Substitutions in a minibinder against Dscam2

The target is Down syndrome cell adhesion molecule-like protein Dscam2, from Entelegynae.

Target sequence: MMNDIEPIRVSVFPSELQLDVGKTANFNCSIHGTPVGSVTWKKDMRLLSANQRAVFPTPTSLQVRQVKRQDSGIYQCFVNRDEFSAQASSRLIIGDLAPKMKMSFPEKIVRSGSYVSLVCVASANPAPEIKWFLDGIWPVSTRPGTLVSTYLSSNGDVISYLNFTSVDVSDSGLYQCEAFNEAGSVKHARRLNVFGQLFIRPLNNLTALADSRFSVSCPFGGFPFDSISWKRGM

Starting binder: MIIEILLYSKSKKYEVESVSFNKKKKELWVFVFDKENGEITKFRGNIKEFIKKLKKKNKKGKPIAYLDEKGRVYLKYDDESFLLE

This is the structural model for those sequences.
């Protein structure tokens, strides 16, 4: 006697999906023939389980929220019933580029009262955010006439200026711009040296555990200078 | 036994939608979707010997249900190719 059991057929919609970082991917596995209650999902040959970003809104659907670059790959649904197994797949493509610095600024030595402009230009996908630091501290502390301005250019580059209409000796220090997005970051740092009296930028009191590793930076300003040394017992 | 199979199509008109495997008969079905009219075509073959090759080989990659530009359907793995009907 011939067995007339029809094979189970499945399909995944969409069969291919391209998204930007941070979007939500929705996949639906349709089962044709005898009804089946649920499916199992794999990504790149590994079983998918529910987590904070991967959820199963229905027994036959998959949702990947807040997609990241590593979510790219092949998503498969699988059905098993009796002697049949069936499978279908979809490809997810996430397009990201980590930031790179296109333009930056050199070390500068200037007189008090000078106009100074520092620039960083970065390209990335998605467009990066740029932050400016003075001696490792964000945001930069500014006086009247000092301004950060950030623009998106027509070719997708992000341009950020740190402008001083009239620099002061207290503006001396190590300036850093950092460009970042979900895919990565890049940074650039150079000193702005303003002629004037040397000074040490104040340190906060710090607490360390006994016998632990401990490090401290010595921020300073003014120009010219020769050397910096530490003394214990402050 | 569950065999994970990648799906690949060279055709602009057709795509490999899915596969179904009968574990008892060792029979593979490949379903092909016509993107222009929505019709499904079925191809099948016995893959008993192909399964033996998969189990014996220490190979990288996965078998592929492959649809060529002329509408022929193959099961491919490594340098092996098996035409389905």
């Amino acid at each position: 006697m011939m067995n007339d059991i029809e094979p189970i057929r499945v399909s995944v919609f969409p069969s291919e999906l391209q998204l930007d970082v941070g979007k939500t991917a929705n996949f639906n596995c349709s089962i044709h023939g005898t009804p089946v209650g649920s499916v199992t999902w794999k990504k790149d040959m590994r079983l998918l389980s529910a987590n904070q970003r991967a959820v199963f809104p229905t027994p036959t659907s998959l949702q990947v929220r807040q997609v990241k670059r590593q979510d790219s790959g092949i998503y498969q649904c699988f059905v098993n019933r009796d002697e049949f197994s069936a499978q279908a797949s979809s490809r997810l493509i996430i397009g990201d580029l980590a930031p790179k610095m296109k333009m930056s600024f050199p070390e500068k030595i200037v007189r008090s009262g000078s106009y100074v402009s520092l620039v960083c230009v970065a390209s990335a996908n998605p467009a990066p955010e740029i932050k400016w630091f003075l001696d490792g501290i964000w945001p930069v502390s500014t006086r009247p006439g000092t301004l950060v301005s950030t623009y998106l250019s027509s070719n997708g580059d992000v341009i950020s200026y740190l402008n001083f209409t009239s620099v002061d000796v207290s503006d001396s220090g190590l300036y850093q711009c950092e460009a970042f997005n979900e895919a990565g970051s890049v940074k650039h740092a150079r000193r702005l040296n303003v002629f004037g009296q040397l000074f040490i930028r104040p340190l906060n009191n710090l607490t360390a555990l006994a016998d632990s590793r401990f490090s401290v930076s010595c921020p300073f300003g003014g120009f010219p200078f020769d050397s910096i040394s530490w003394k214990r017992g402050m | 036994m569950i065999i994970e199979i990648l799906l690949y199509s060279k055709s602009k008109k057709y795509e490999v939608e899915s596969v179904s495997f009968n574990k008892k008969k060792k029979e593979l079905w490949v379903f092909v979707f016509d993107k222009e009219n929505g019709e499904i075509t079925k191809f099948r073959g016995n893959i008993k010997e192909f399964i033996k090759k998969l189990k014996k080989k220490n190979k990288k990659g996965k078998p592929i249900a492959y649809l060529d530009e002329k509408g022929r359907v193959y099961l491919k793995y490594d340098d092996e190719s098996f035409l389905l009907e």

All structures and binding outcomes here are computed rather than measured.

1. Binder strand residue E17 forms a salt bridge with target R9 and rests against target S11. True or false: E17T strengthens binding over the baseline, the best design so far. Prediction: False; binding weakens. T17 only grazes target V10, A88 and S89, and losing the charge pair is the likely cost.

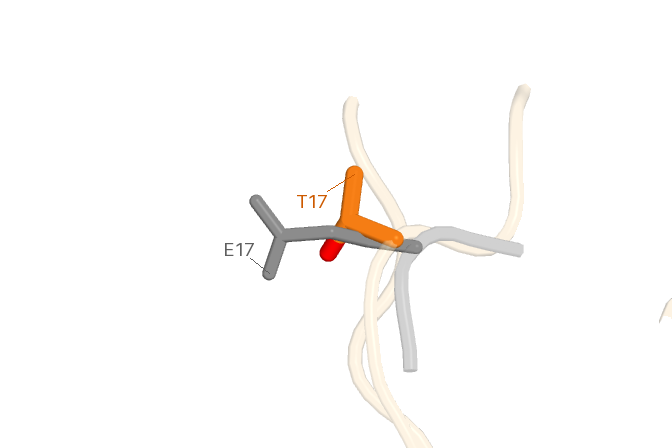
E17T, with the old side chain gray and the new orange; target residues, blue in close-ups, are too distant to appear here. Only one of the repeated predictions is pictured each time, with dashes for its possible hydrogen bonds; the text follows the consensus of the predictions, so the two can differ.

2. Binder loop residue K24 lies against target E83. Could K24D give a tighter hold? Prediction: No, a looser one. D24 still touches E83, but now sets one negative charge beside another, which probably repels it.

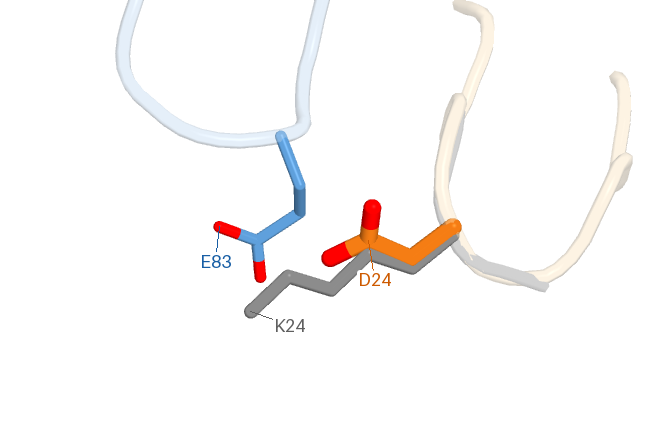
K24D with target E83.

3. Binder E15, on a strand, grazes target S15, and binder K24 meets target E83. Does the E15Q/K24H mutant bind more tightly than the baseline? Prediction: No, less tightly. Both positions keep their contacts, while binder S18 slips from target V10 and A88. The pair alone cannot show which substitution is responsible.

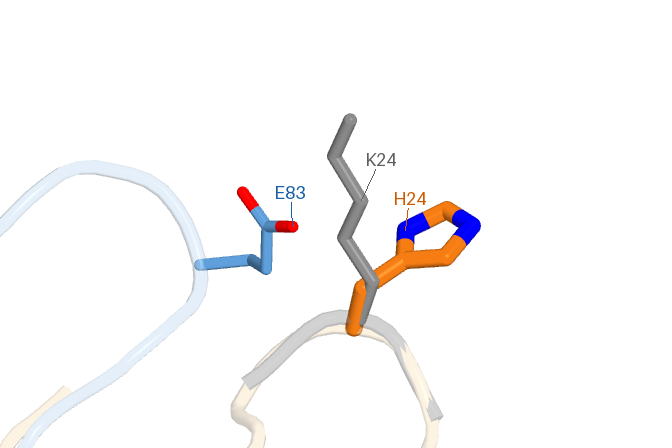
K24H with target E83.

4. Binder I3 makes a loop backbone hydrogen bond to target Q87, and binder strand residue W29 leans on target P7. Does I3S with W29N weaken or strengthen the grip? Prediction: Neither; it is essentially unchanged. S3 loses the hydrogen bond and N29 still touches P7, suggesting that neither original side chain is essential.

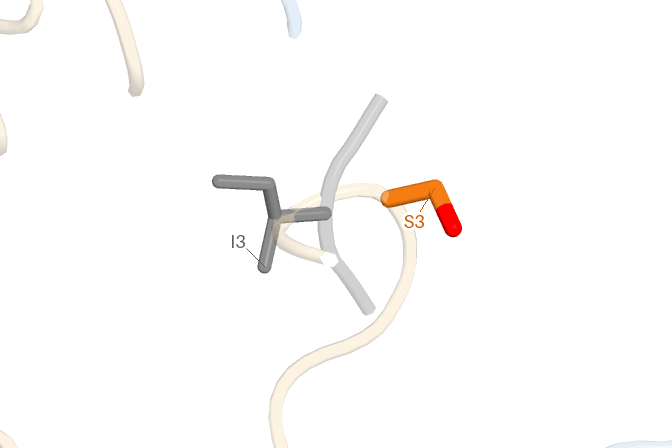
I3S, with no target residue near enough to draw.

5. On the binder's strands, L6 contacts target M45 and F31 contacts target R9. Should L6F with F31N be a priority to make? Prediction: No; binding falls sharply. The mutant has no reliably modelled placement. Crowding at position 6 or loss of the ring at 31 could each contribute.

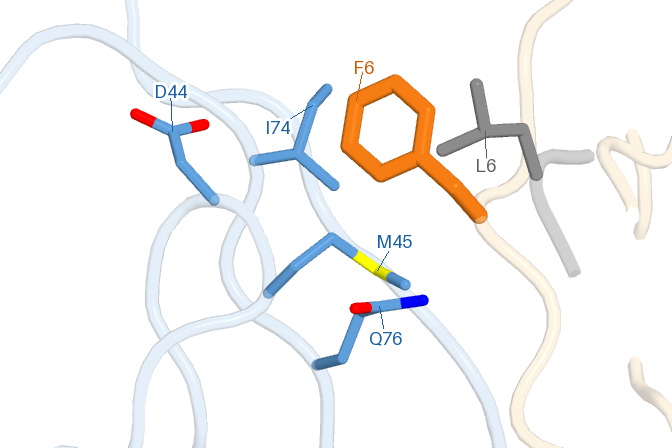
L6F with target D44, M45, I74 and Q76.

6. Binder strand residue S20 hydrogen-bonds to the backbone of target I8 and S85, while binder loop residue K25 has no steady partner. Does S20R with K25T improve or spoil binding? Prediction: It spoils it badly. No dependable complex emerges. A long, charged arginine may fit poorly near target R9, though K25T could also matter.

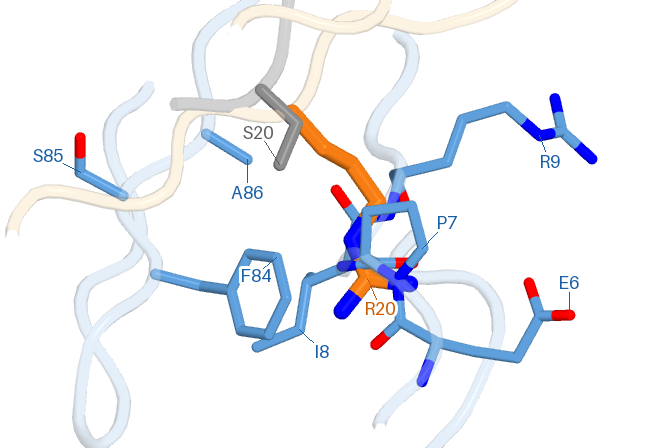
S20R overlaid on the baseline complex, with target P7, I8, R9, F84 and S85.

7. Binder E15 only brushes target S15. True or false: E15Q alone strengthens binding. Prediction: False; binding weakens. Q15 gains a hydrogen bond to S15, so the contacts do not explain the decline. This substitution may also account for the result of mutant 3.

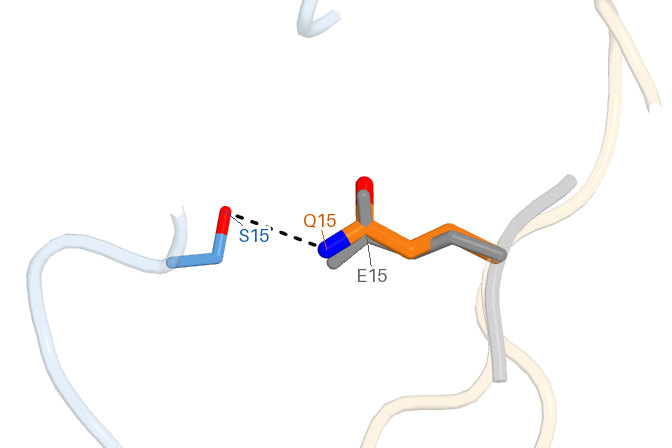
E15Q with target S15.

8. In the binder's loops, M1 grazes target S85, and K23 meets target E83 through packing and a backbone hydrogen bond. Could M1Y with K23I tighten the hold? Prediction: No, it loosens. Y1 finds no steady partner, while I23 keeps both interactions. Removing a positive charge beside E83 may hurt, but that change is not tested alone.

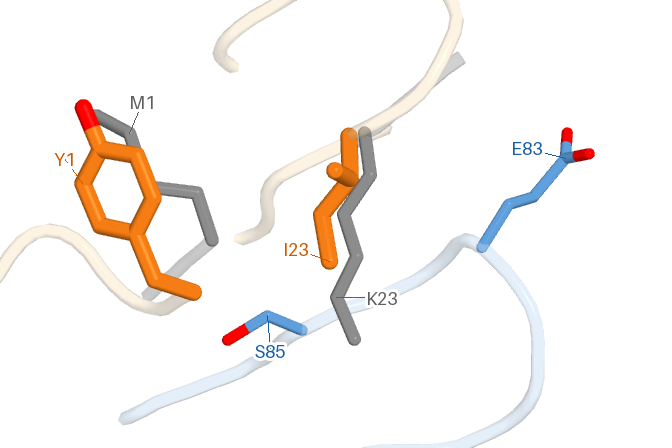
K23I and M1Y with target E83 and S85.

9. Binder loop residue E4 forms a salt bridge with target K42 and touches target M45 and F78; binder K24 touches target E83. Does the E4F/K24N mutant bind more tightly than the baseline? Prediction: No, about as tightly. F4 keeps only M45, and N24 stays against E83. The salt bridge seems dispensable here, and position 24 appears to tolerate a neutral amide.

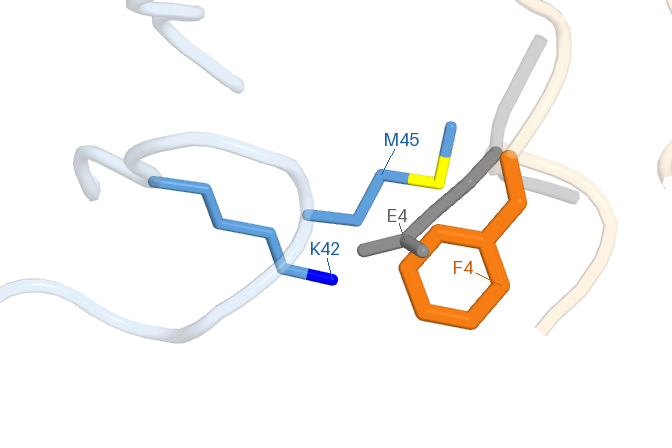
E4F with target K42 and M45.

10. Binder E4 pairs with target K42, and binder F31 lies against target R9. Does E4R with F31L weaken or strengthen the grip? Prediction: It weakens it greatly. The binder shifts, with R4 retaining only M45 and L31 still touching R9. Arginine near K42 may be repelled where neutral phenylalanine was tolerated, or the ring at 31 may be missed.

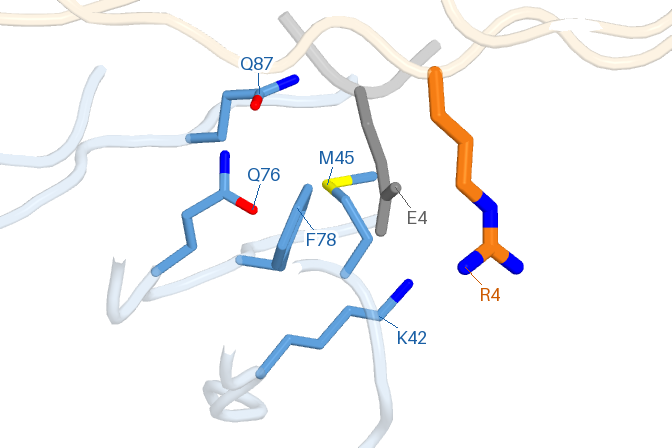
E4R with target K42, M45, Q76, F78 and Q87.

11. Binder W29 rests on target P7. Does W29F deserve priority? Prediction: Yes; binding rises. F29 keeps that contact, and binder F31 now reaches P7 too. The smaller ring plausibly lets both aromatic side chains settle against the proline. W29F enters the baseline.

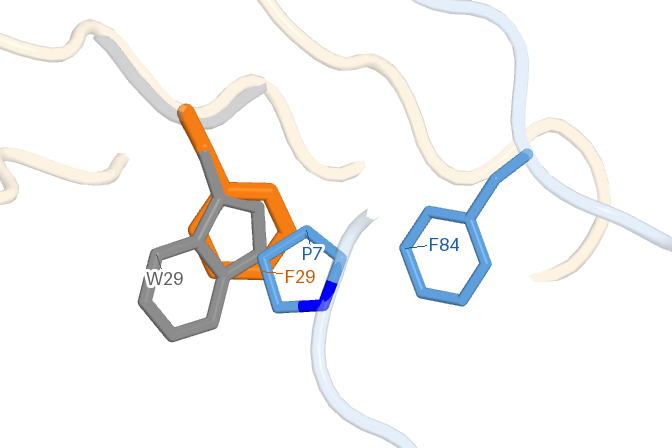
W29F with target P7 and F84.

12. Binder loop residue I5 hydrogen-bonds through its backbone to target Q76 and Q87, and binder S20 bonds to the backbone of target I8 and S85. Does I5F with S20F improve or spoil binding? Prediction: It improves it. F5 keeps its bonds and adds packing against Q87. F20 trades its hydrogen bonds for contact with target P7, I8 and F84. Covering this nonpolar patch probably helps, although the substitutions are not separated here. Both are carried forward.

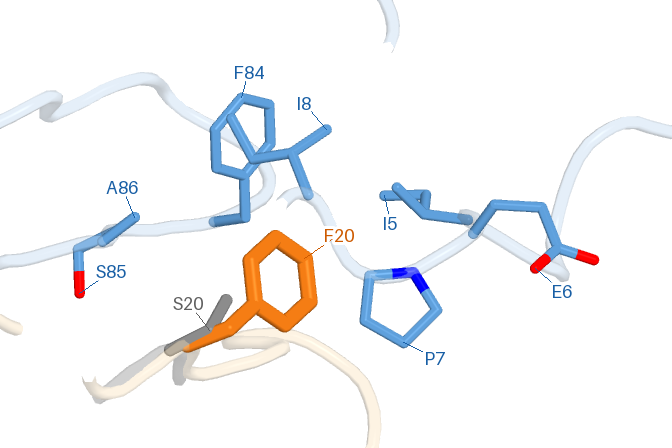
S20F with target P7, I8, F84 and neighbouring residues.

13. In the binder's loops, I3 began with a backbone hydrogen bond to target Q87, and K62 touches target M45. True or false: I3L with K62H strengthens binding. Prediction: True; binding improves. L3 merely skims target S85 and Q87, H62 stays on M45, and binder F5 stops packing against Q87. These contacts leave the gain unexplained. Both substitutions join the baseline.

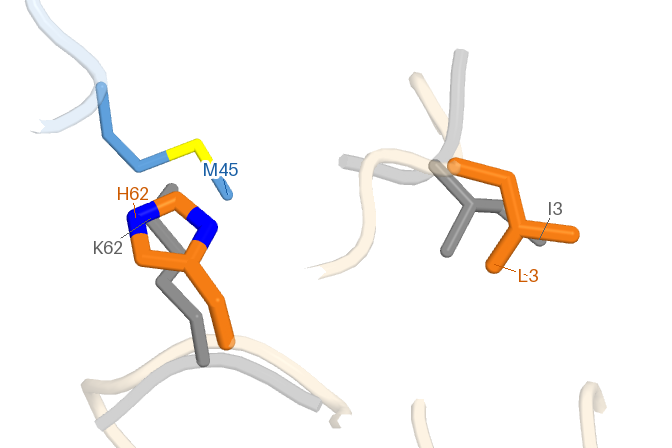
I3L and K62H with target M45.

14. Binder F20 covers target P7, I8 and F84. Could F20Q give a tighter hold? Prediction: No, a looser one. Q20 hydrogen-bonds to the I8 backbone but gives up the packing. This single substitution suggests that the patch prefers a nonpolar ring to a polar side chain.

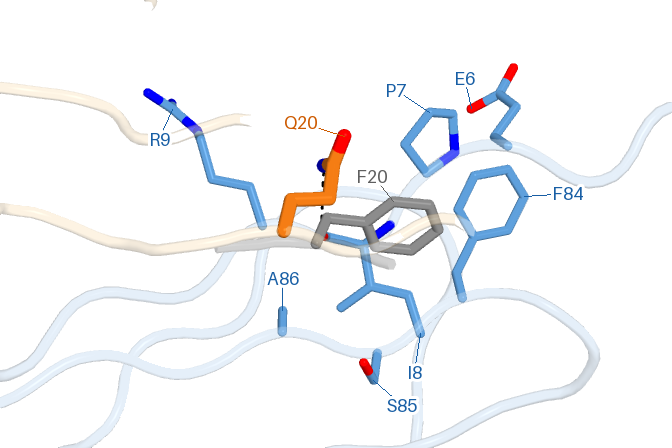
F20Q with target P7, I8, F84 and neighbouring residues.

15. Binder strand residue L7 sits against target A88 and S89. Binder loop residue E36 touches target H188 and forms a salt bridge with target R190. Does the L7A/E36D mutant bind more tightly than the baseline? Prediction: No, far less tightly. A7 touches target Q87 and makes a backbone hydrogen bond to S89, while D36 has no steady partner. Both side chains are shorter, and lost reach at either could be responsible.

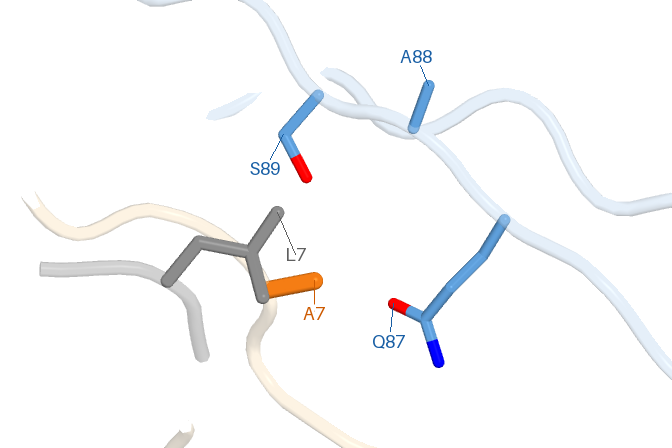
L7A with target Q87, A88 and S89.

16. Binder strand residues F31 and I40 both meet target R9, and F31 also touches target P7. Does F31Y with I40A weaken or strengthen the grip? Prediction: It weakens it. Y31 keeps R9 but leaves P7, and A40 hardly reaches R9. Thinner nonpolar packing is a likely reason, though neither substitution is isolated.

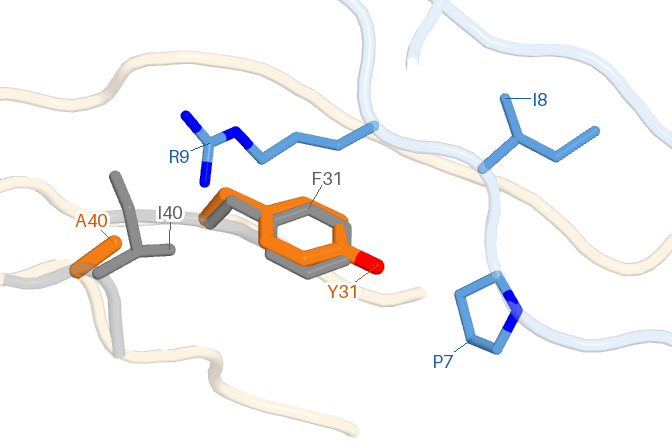
F31Y and I40A with target P7, I8 and R9.

17. Binder strand residue S18 hydrogen-bonds to the backbone of target V10 and touches target V10 and A88; binder F21 pairs backbones with target S85. Is S18E with F21L worth prioritizing? Prediction: No; binding drops steeply. Both hydrogen bonds survive. E18 leaves A88 and forms a salt bridge with target R9, while binder E17 loses its own. The glutamates may compete, or F21L may disturb the binder's fold.

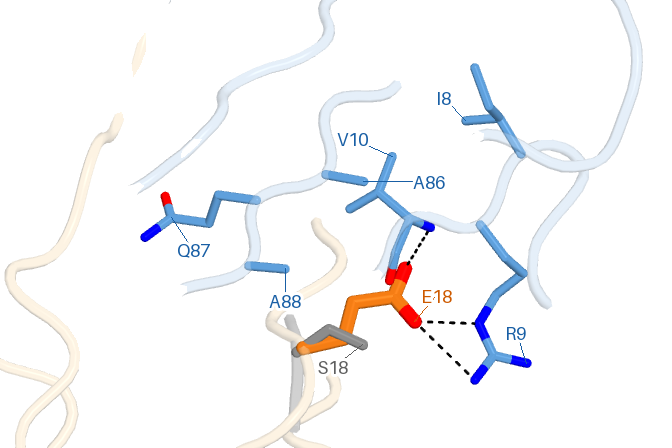
S18E with target R9, V10, A88 and neighbouring residues.

The best design is mutant 13, which carries I3L, I5F, S20F, W29F and K62H. It is predicted to bind far better than the start, with a confidently modelled interface.

Final binder: MILEFLLYSKSKKYEVESVFFNKKKKELFVFVFDKENGEITKFRGNIKEFIKKLKKKNKKGHPIAYLDEKGRVYLKYDDESFLLE

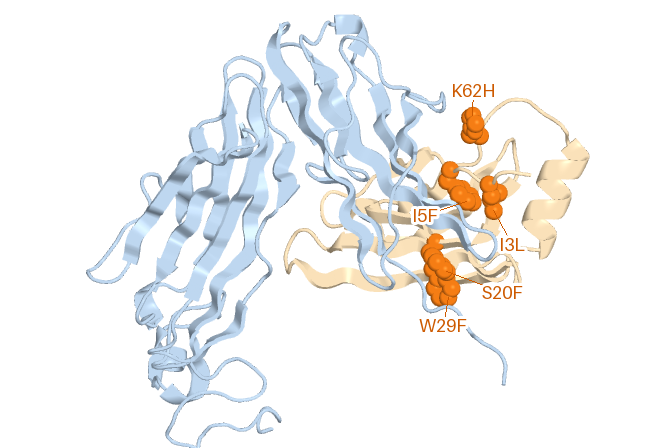
The final complex, with the target pale blue, the binder pale orange and the substituted side chains as orange spheres.

Against this target, the predictions favor a binder strand that pairs through the backbones of V19 and F21 with target Q87 and S85, continuing to target E83 through binder K23. Beside it, they favor phenylalanine at binder positions 20 and 29, covering the nonpolar patch of target P7, I8 and F84. Binder E17 supplies the acid that suits target R9.

On the evidence of paired substitutions only, the predictions also favor keeping binder F31 and I40 against target R9, a small serine at 18, leucine at 7 against target A88 and S89, and a glutamate at 36 long enough to reach target R190. Binder F5, L3 and H62 belong to the best design, but their individual contributions are unknown.

The predictions disfavor aspartate at binder position 24 beside target E83, threonine at 17, and glutamine at 15 or 20. Arginine at 4 or 20 is suspect, though each came with another substitution. A new hydrogen bond or salt bridge does not by itself ensure stronger predicted binding.